# Tuning a minibinder along one strand of acyl-CoA thioesterase

A tyrosine stands at the end of a β-strand in acyl-CoA thioesterase, just before the chain turns into a loop. That strand, with its mix of hydrophobic, polar and charged side chains, was the site addressed by a 70-residue minibinder. All structures and binding effects described here were predicted by computer, and none was measured.

Target sequence: MTAEAPTAPALSHGRLVPVTVHFDDLDALGLLHNARYPVMVERAWTELWAGHGVRFEGDWEAAGDACNAVRELTIGYEAPVTRPGAYAVHLWLDRLGTTGLTYGFRFCSADGATTYARGTRVLVRLDARTLRPAPWSEAFRTAGRALLRPAD

Starting binder: DKIKIRIYADRPIEVEVDFNNVYEYYFSFSSGLTIEVYRRGDYYYVFVSYRGKTKRYKLPPDSEVDVEFS

Modelled complex:
């Protein structure tokens, strides 16, 4: 049995999800437009949970925990992204409730060292038939607890 | 430098932002409320939009503003 060398810096919490900034994601000023950050964050979140079997595959009644809506977005921009290439989204949970959650995110360099933007999103799990709040599944809650940021 | 913004629309909402490392904040709520705050020079510019109305403020550092929508 061989030990694997680490390929990314250790995080105190959460996960890094790789993302790519393409040349055509940059605007006429050579910058990643502010509106692109939330989209890339949502895609990273979706990819993380797809690895836990949470995905929408065309049938909302079968979507389970993937059936949710965004209630709030907060984002603070710290430094511009000016080059295409490999980046990451650092994701964690700040709060996991019965029908809602708040997750934190940090759009960062691929190794996690440089932060470009950070913020939070509030999600509400929905019943696909009624569109009213519904509890997250037990499986979802178990996986989510592993992503909770430790209290200070 | 901190800015506190209290918004009274469907319900009271308070946000507090710190511009230590950040040059712009954006907040979006499912009610349709959006808040944008950015620094230009020695002042902070606050744009609050709700149901098609936009209110704009120019604030010094470490200040507060109350925003009401009827």
């Amino acid at each position: 049995m061989t030990a694997e060398a680490p390929t990314a810096p250790a995080l105190s919490h959460g996960r890094l999800v790789p993302v790519t900034v393409h040349f055509d994601d940059l605007d006429a000023l050579g910058l990643l437009h502010n509106a692109r950050y939330p989209v890339m964050v949502e895609r990273a979140w979706t990819e993380l949970w797809a690895g836990h079997g949470v995905r929408f595959e065309g049938d909302w009644e079968a979507a389970g925990d993937a059936c949710n809506a965004v209630r709030e977005l907060t984002i603070g921009y710290e430094a511009p992204v000016t080059r295409p290439g490999a980046y990451a989204v650092h994701l964690w949970l700040d709060r996991l409730g019965t029908t809602g959650l708040t997750y934190g995110f940090r759009f960062c360099s691929a190794d996690g060292a440089t932060t470009y933007a950070r913020g939070t999103r509030v999600l509400v799990r929905l019943d696909a038939r009624t569109l009213r709040p519904a509890p997250w599944s037990e499986a979802f809650r178990t996986a989510g607890r592993a992503l909770l940021r430790p209290a200070d | 430098d901190k800015i506190k913004i209290r918004i009274y629309a469907d319900r009271p909402i308070e946000v507090e932002v710190d511009f230590n490392n950040v040059y712009e904040y954006y907040f979006s709520f499912s009610s349709g409320l959006t808040i944008e705050v950015y620094r230009r020079g020695d002042y902070y510019y606050v744009f609050v939009s709700y149901r098609g109305k936009t209110k704009r403020y120019k604030l010094p550092p470490d200040s507060e503003v109350d925003v009401e929508f009827s």

In the starting model, the binder's third strand ran antiparallel to the target's. Backbone hydrogen bonds joined binder Tyr23 and Glu24 to target Tyr77, Tyr26 to Ile75, Ser28 to Leu73, and Ser30 to Arg71. Because side chains alternate along a strand, binder positions 24, 26 and 28 faced target Tyr77, Ile75 and Leu73, while positions 25, 27 and 29 met Gly76, Thr74 and Glu72 on the other face.

Each candidate carried one or more substitutions in the binder and was compared with the running best, initially the starting design.

## Val22→Pro

Val22→Pro was predicted to destabilize the complex severely. Binder Val22, in the loop leading into the pairing strand, had rested against target Gly76 and Glu78, but with proline no reliable binding arrangement emerged. Proline restricts the backbone and lacks an amide hydrogen, so it may have distorted the approach to the strand.

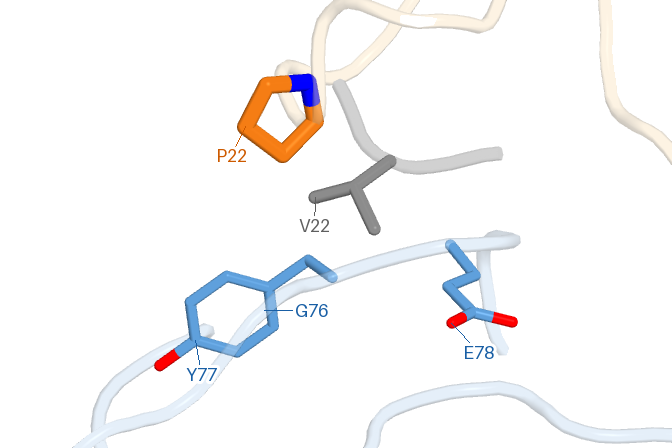
Val22→Pro near target Gly76, Tyr77 and Glu78, with the old side chain in gray, the new one in orange and target residues in blue. Only one of the repeated predictions is pictured each time, with dashes for its possible hydrogen bonds; a bond that most other predictions lack is treated as absent in the text.

## Tyr26→Glu

The Tyr26→Glu candidate ranked far worse. In the middle of the binder strand, tyrosine had covered target Leu73 and Ile75 while its backbone bonded to Ile75. The glutamate version could not be placed with confidence. A carboxylate is costly to strip of water, and these hydrocarbon side chains offer it no compensating partner, which probably contributed.

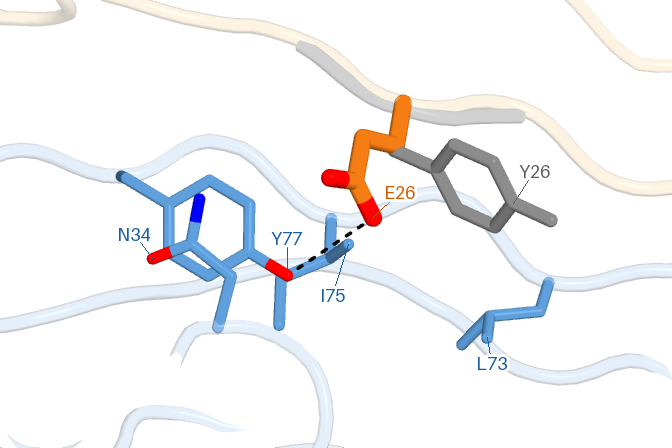
Tyr26→Glu with target Asn34, Leu73, Ile75 and Tyr77.

## Tyr23→Asp/Tyr26→Val/Ser30→Arg

Together, Tyr23→Asp/Tyr26→Val/Ser30→Arg were expected to hurt badly. The model gave no dependable pose, so only the former contacts offered clues. Binder Tyr23 had lain across target Tyr77, Glu78 and Ala79, Tyr26 over Leu73 and Ile75, and Ser30 against Arg71. The candidate removed both aromatic rings and risked like-charge repulsion near target Glu78 and Arg71. Any of these changes could have mattered.

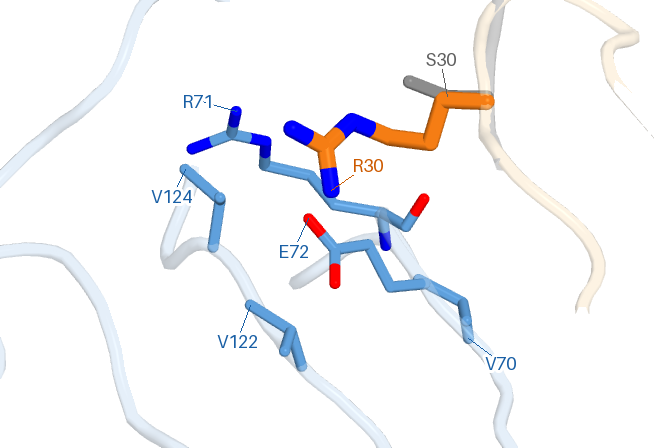
Ser30→Arg, with the candidate overlaid on the earlier pose, beside target Val70, Arg71, Glu72, Val122 and Val124.

## Phe27→Lys

Phe27→Lys was predicted to stabilize the complex greatly, and it became the running best. Binder Phe27 had simply leaned on target Thr74. Lysine preserved that packing, added a hydrogen bond to Thr74 and formed a salt bridge with Glu72. Its hydrocarbon stem and charged tip appeared well matched to a threonine beside an acid.

Neighboring contacts shifted too: binder Tyr25 moved from target Gly76 to Thr74, and Val22 lost touch with Glu78.

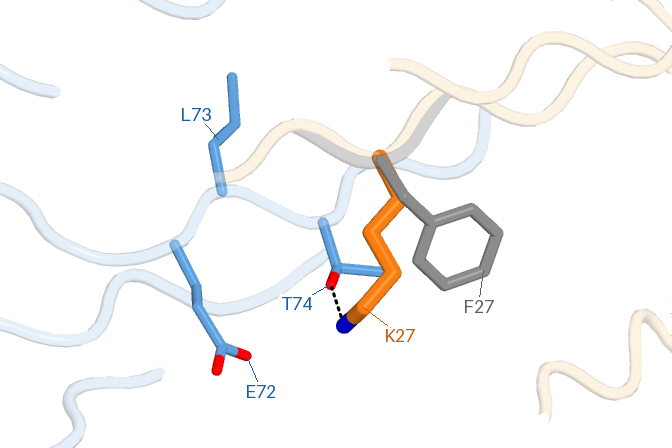
Phe27→Lys opposite target Glu72, Leu73 and Thr74.

## Tyr23→Lys/Glu24→Leu/Ser30→Trp

With Tyr23→Lys/Glu24→Leu/Ser30→Trp, the design ranked far below the running best. Binder Lys23 retained the backbone bond to target Tyr77 but lost the ring's packing on Tyr77, Glu78 and Ala79. Leu24 still touched Tyr77 but gave up the hydrogen bond to Asn34, on a target helix. Trp30 made the same contacts as serine, and binder Asn21 newly settled against Glu78.

Losing the Tyr23 ring was a plausible cause, although it was not tested alone. Intact backbone pairing was evidently not enough.

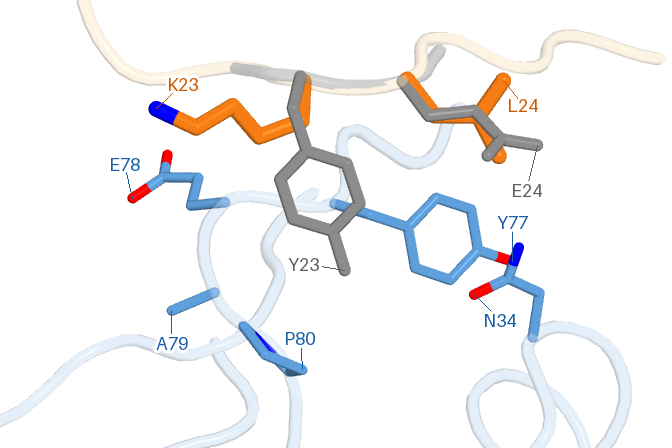
Glu24→Leu and Tyr23→Lys near target Asn34, Tyr77, Glu78, Ala79 and Pro80.

## Tyr26→Ile

Tyr26→Ile was expected to hurt. The binder backbone still bonded to target Ile75, but the new side chain touched Tyr77 and no longer covered Leu73 and Ile75. Isoleucine is hydrophobic and favors strands, so those properties alone did not suffice. This position seemed to need the reach and flat surface of a ring.

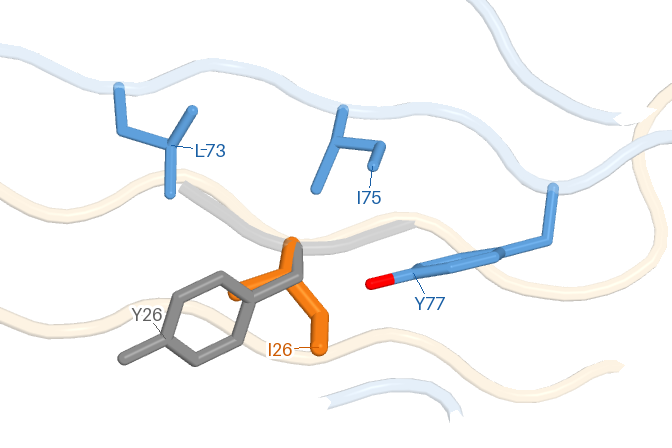
Tyr26→Ile among target Leu73, Ile75 and Tyr77.

## Val22→Ile/Glu24→Ala/Tyr25→Phe

The combination Val22→Ile/Glu24→Ala/Tyr25→Phe ranked better and took over as the running best, with Lys27 retained. Binder Ile22 kept valine's contact with target Gly76 and extended to Tyr77. Ala24 lost the hydrogen bond to Asn34 but maintained its backbone bond and packing with Tyr77. Phe25 sat on Thr74 as tyrosine had.

Extra packing at position 22 or removal of charge at position 24 might have helped, but the contributions could not be separated. The bond to target Asn34 was dispensable in this setting.

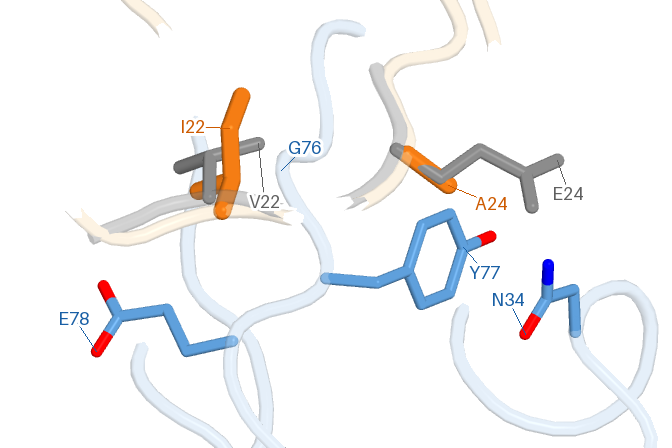
Glu24→Ala and Val22→Ile beside target Asn34, Gly76, Tyr77 and Glu78.

## Phe25→Arg/Tyr26→Asn/Phe29→Leu

A steep drop in rank followed Phe25→Arg/Tyr26→Asn/Phe29→Leu. The binder lost the rings that had rested on target Thr74, on Leu73 and Ile75, and on Glu72, respectively, and its position became uncertain. A small polar asparagine would be a poor cover for the hydrophobic pair, consistent with earlier changes at position 26, though the other substitutions may have shared responsibility.

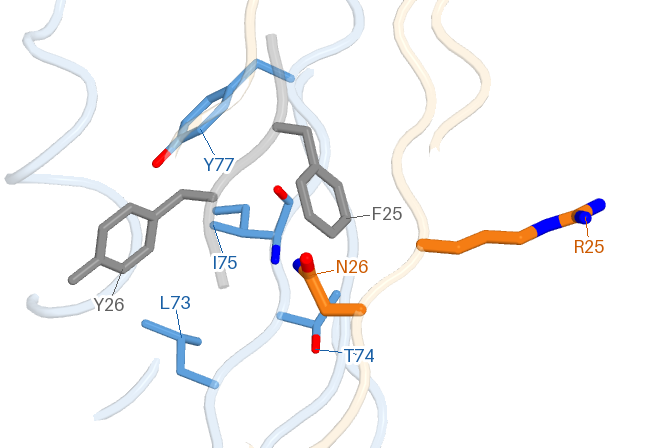
Tyr26→Asn and Phe25→Arg, with the candidate superposed on the earlier pose, near target Leu73, Thr74, Ile75 and Tyr77.

## Ala24→Gly/Lys27→Arg/Phe29→Tyr

Ala24→Gly/Lys27→Arg/Phe29→Tyr left the ranking about level, and the running best stayed in place. Binder Arg27 reproduced lysine's salt bridge to target Glu72 and its contacts with Thr74, while also packing on Glu72. Tyr29 lay against Glu72 as phenylalanine had. Gly24 kept the backbone bond to Tyr77 but lost the packing there. Either long, positive side chain seemed workable at position 27, although opposing effects could have canceled.

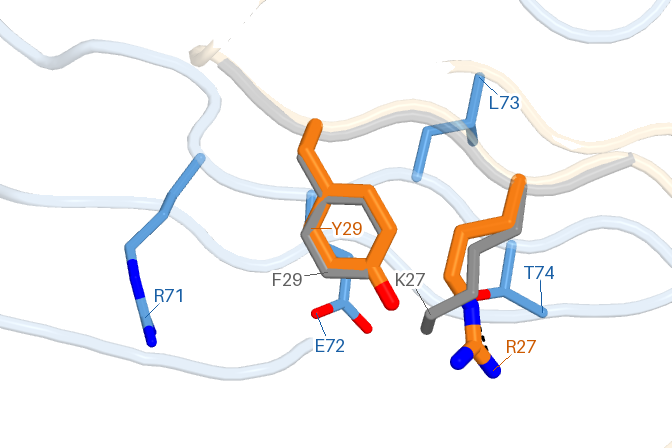
Lys27→Arg and Phe29→Tyr alongside target Arg71, Glu72, Leu73 and Thr74.

## Ala24→Thr/Phe25→Tyr/Tyr26→His

Ala24→Thr/Phe25→Tyr/Tyr26→His was predicted to destabilize the complex. Each new binder residue kept its predecessor's partners: Thr24 with target Tyr77, Tyr25 with Thr74, and His26 with Leu73 and Ile75. The contacts therefore did not explain the decline. Histidine's smaller, more polar ring might cover a hydrophobic patch less well, but that remained a conjecture.

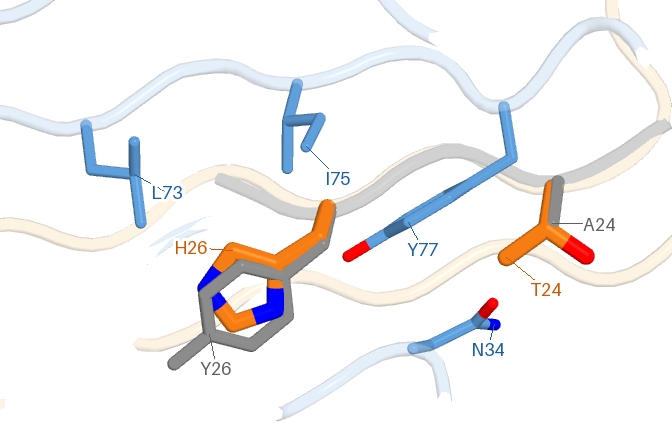
Tyr26→His and Ala24→Thr with target Asn34, Leu73, Ile75 and Tyr77.

## Lys27→Leu

On its own, Lys27→Leu ranked far worse. Leucine could supply neither the salt bridge to target Glu72 nor the side-chain hydrogen bond to Thr74, and no trustworthy pose was found. This supported a preference for positive charge at binder position 27. Charge was probably not the whole story, since the starting design had held a defined pose with phenylalanine there.

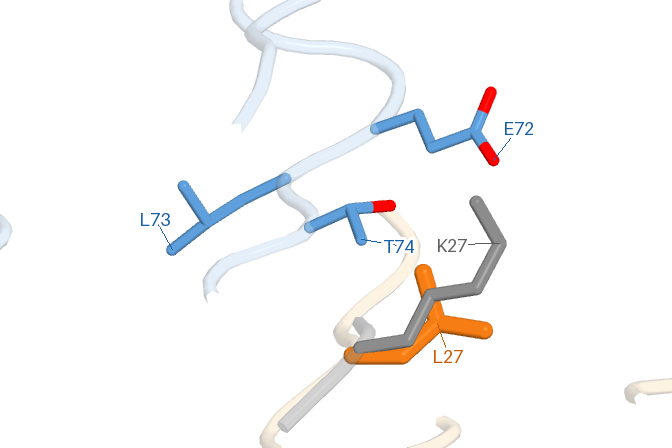
Lys27→Leu across from target Glu72, Leu73 and Thr74.

## Asn21→Leu/Ala24→Gly/Ser30→Thr

The substitutions Asn21→Leu/Ala24→Gly/Ser30→Thr were expected to hurt considerably. Binder Leu21, like asparagine, only grazed target Tyr77 and Glu78, and Thr30 preserved serine's contacts with Arg71. Gly24 again lost the packing on Tyr77. Glycine can loosen a strand, but it had also appeared in a candidate that ranked level, so these small contact changes did not account for so large a fall.

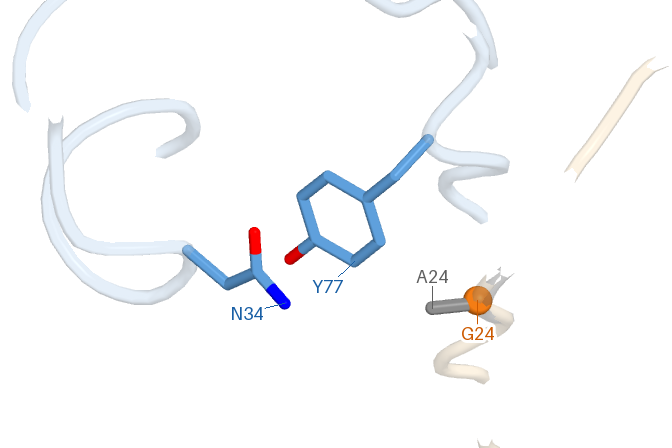
Ala24→Gly near target Asn34 and Tyr77.

## Tyr23→Gly/Tyr26→Glu/Ser28→Tyr

For Tyr23→Gly/Tyr26→Glu/Ser28→Tyr, the prediction was a strongly destabilized complex. The backbone bonds at all three positions survived, but binder Gly23 no longer covered target Tyr77, Glu78 and Ala79. Glu26 left Leu73 and Ile75 to pack against Tyr77 and hydrogen-bond with it. Tyr28 added packing on Leu73. Whatever the new contacts offered, they apparently could not offset the loss of both original rings.

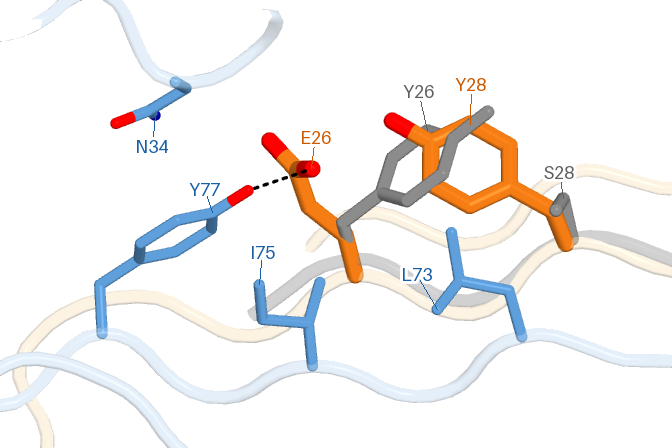
Tyr26→Glu and Ser28→Tyr with target Asn34, Leu73, Ile75 and Tyr77.

## Asn21→His

Asn21→His made no appreciable difference to the ranking and was not kept. Both side chains, in the binder loop before the pairing strand, merely brushed target Tyr77 and Glu78. Exchanging polar residues at the rim of the interface presumably left little to gain or lose.

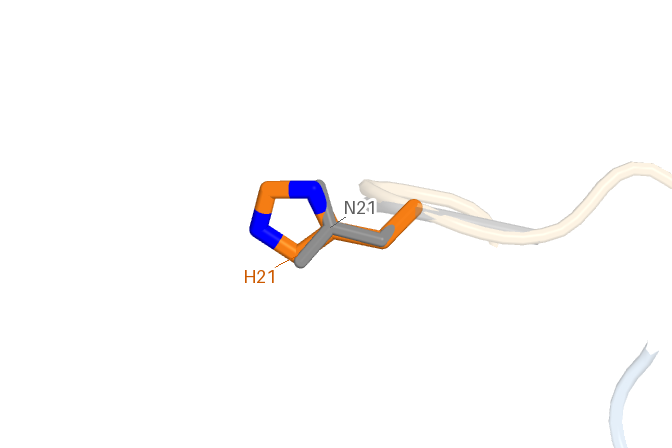
Asn21→His, with no target residue near enough to be drawn.

## Ile22→Trp/Ala24→Leu/Phe25→Arg

The candidate with Ile22→Trp/Ala24→Leu/Phe25→Arg ranked much worse. Binder Trp22 stayed on target Gly76 but traded Tyr77 for Arg118. Leu24 kept alanine's contacts with Tyr77. Arg25 only skimmed Thr74, Ile75 and Gly76, where phenylalanine had packed on Thr74. Looser packing at position 25 or excess bulk at position 22 could have been responsible, and neither was isolated.

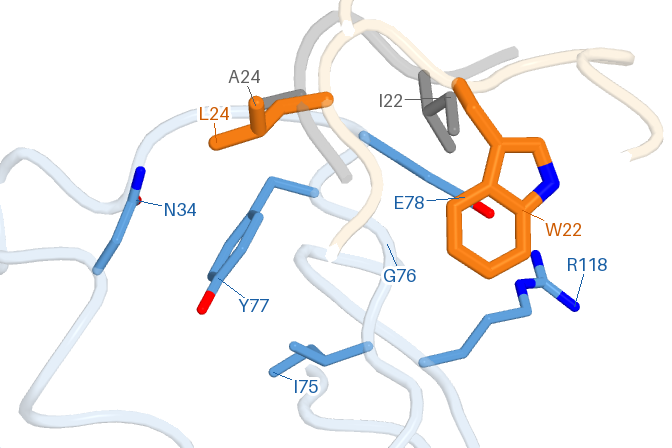
Ile22→Trp and Ala24→Leu amid target Asn34, Ile75, Gly76, Tyr77, Glu78 and Arg118.

## Asn20→Ser/Ser28→Trp/Phe47→Gln

Asn20→Ser/Ser28→Trp/Phe47→Gln was expected to help, and this candidate became the running best. Binder Ser28 had been contributing just its backbone bond to target Leu73. Tryptophan kept that bond and spread over Val70, Arg71, Glu72 and Leu73, adding a broad nonpolar surface on the same face as Tyr26.

Neither binder position 20, in a loop, nor position 47, in the fifth strand, made persistent target contact before or after. Trp28 was thus the likeliest source of the gain, though the others could have acted through the binder's fold.

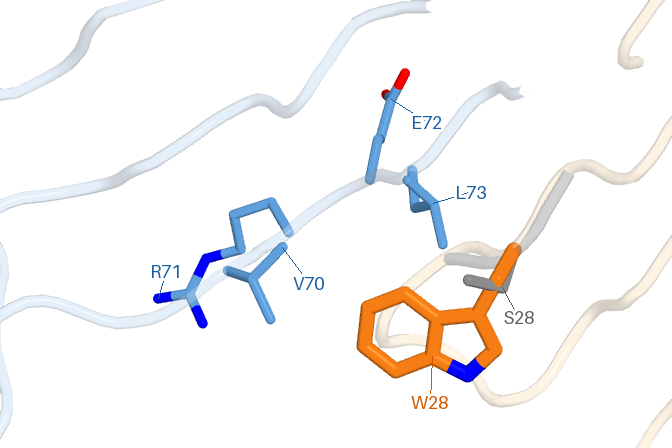
Ser28→Trp against target Val70, Arg71, Glu72 and Leu73.

## Phe25→Lys/Lys27→Thr/Ser30→Gln

Phe25→Lys/Lys27→Thr/Ser30→Gln ranked far worse. The binder adopted a different pose, abandoning the contacts these positions had made with target Thr74, Glu72 and Arg71. Lys25 now formed backbone bonds with Leu73 and Ile75, Thr27 did so with Ile75 and Tyr77, and Gln30 bonded to the backbone of Glu78.

That order of partners suggested the strand had reversed direction. Backbone groups can pair in many alignments, so side chains such as Lys27 may have helped select the original one.

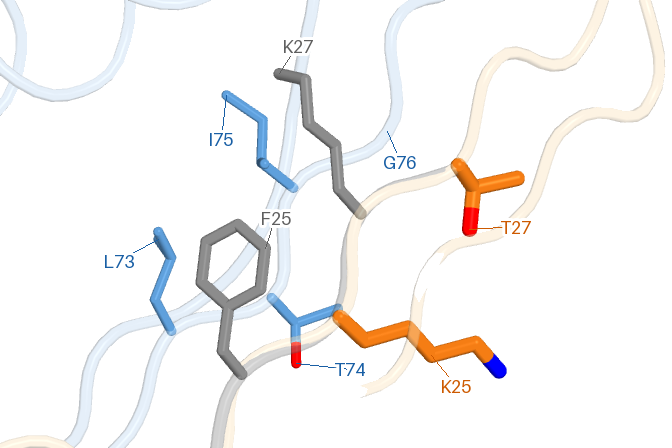
Lys27→Thr and Phe25→Lys, with the previous binder overlaid on the candidate's pose, near target Leu73, Thr74, Ile75 and Gly76.

## The resulting design

The best design overall carried Asn20→Ser/Val22→Ile/Glu24→Ala/Tyr25→Phe/Phe27→Lys/Ser28→Trp/Phe47→Gln. It ranked far better than the starting binder, and its interface was predicted with confidence.

Final binder: DKIKIRIYADRPIEVEVDFSNIYAFYKWFSSGLTIEVYRRGDYYYVQVSYRGKTKRYKLPPDSEVDVEFS

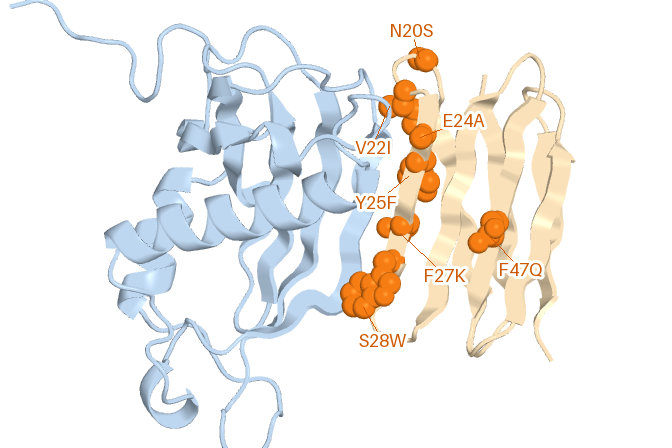
The final complex, with the target in pale blue, the binder in pale orange and side chains that differ from the start as orange spheres.

## What this target wants from a binder

The predictions favored an antiparallel strand, binder residues 23 to 30, bonded to the backbone of target Arg71, Leu73, Ile75 and Tyr77. The clearest side-chain preferences were tyrosine at binder position 26, covering target Leu73 and Ile75, and a long, positive residue at 27, reaching Glu72 and Thr74. Lysine had direct support there, and arginine appeared tolerable.

Combined substitutions gave more tentative support to tryptophan at binder position 28 over target Val70 through Leu73, and to tyrosine at 23 over Tyr77 through Ala79. The favored designs also had isoleucine at 22, alanine at 24, rings at 25 and 29, and serine at 30.

The predictions argued against proline at 22, glutamate or isoleucine at 26, and leucine at 27. Every candidate that replaced Tyr23, Tyr26 or Ser30, or put a positive charge at 25, ranked worse, though most carried other changes too. Overall, the models favored broad rings over the target's hydrophobic side chains and a complementary charge beside Glu72.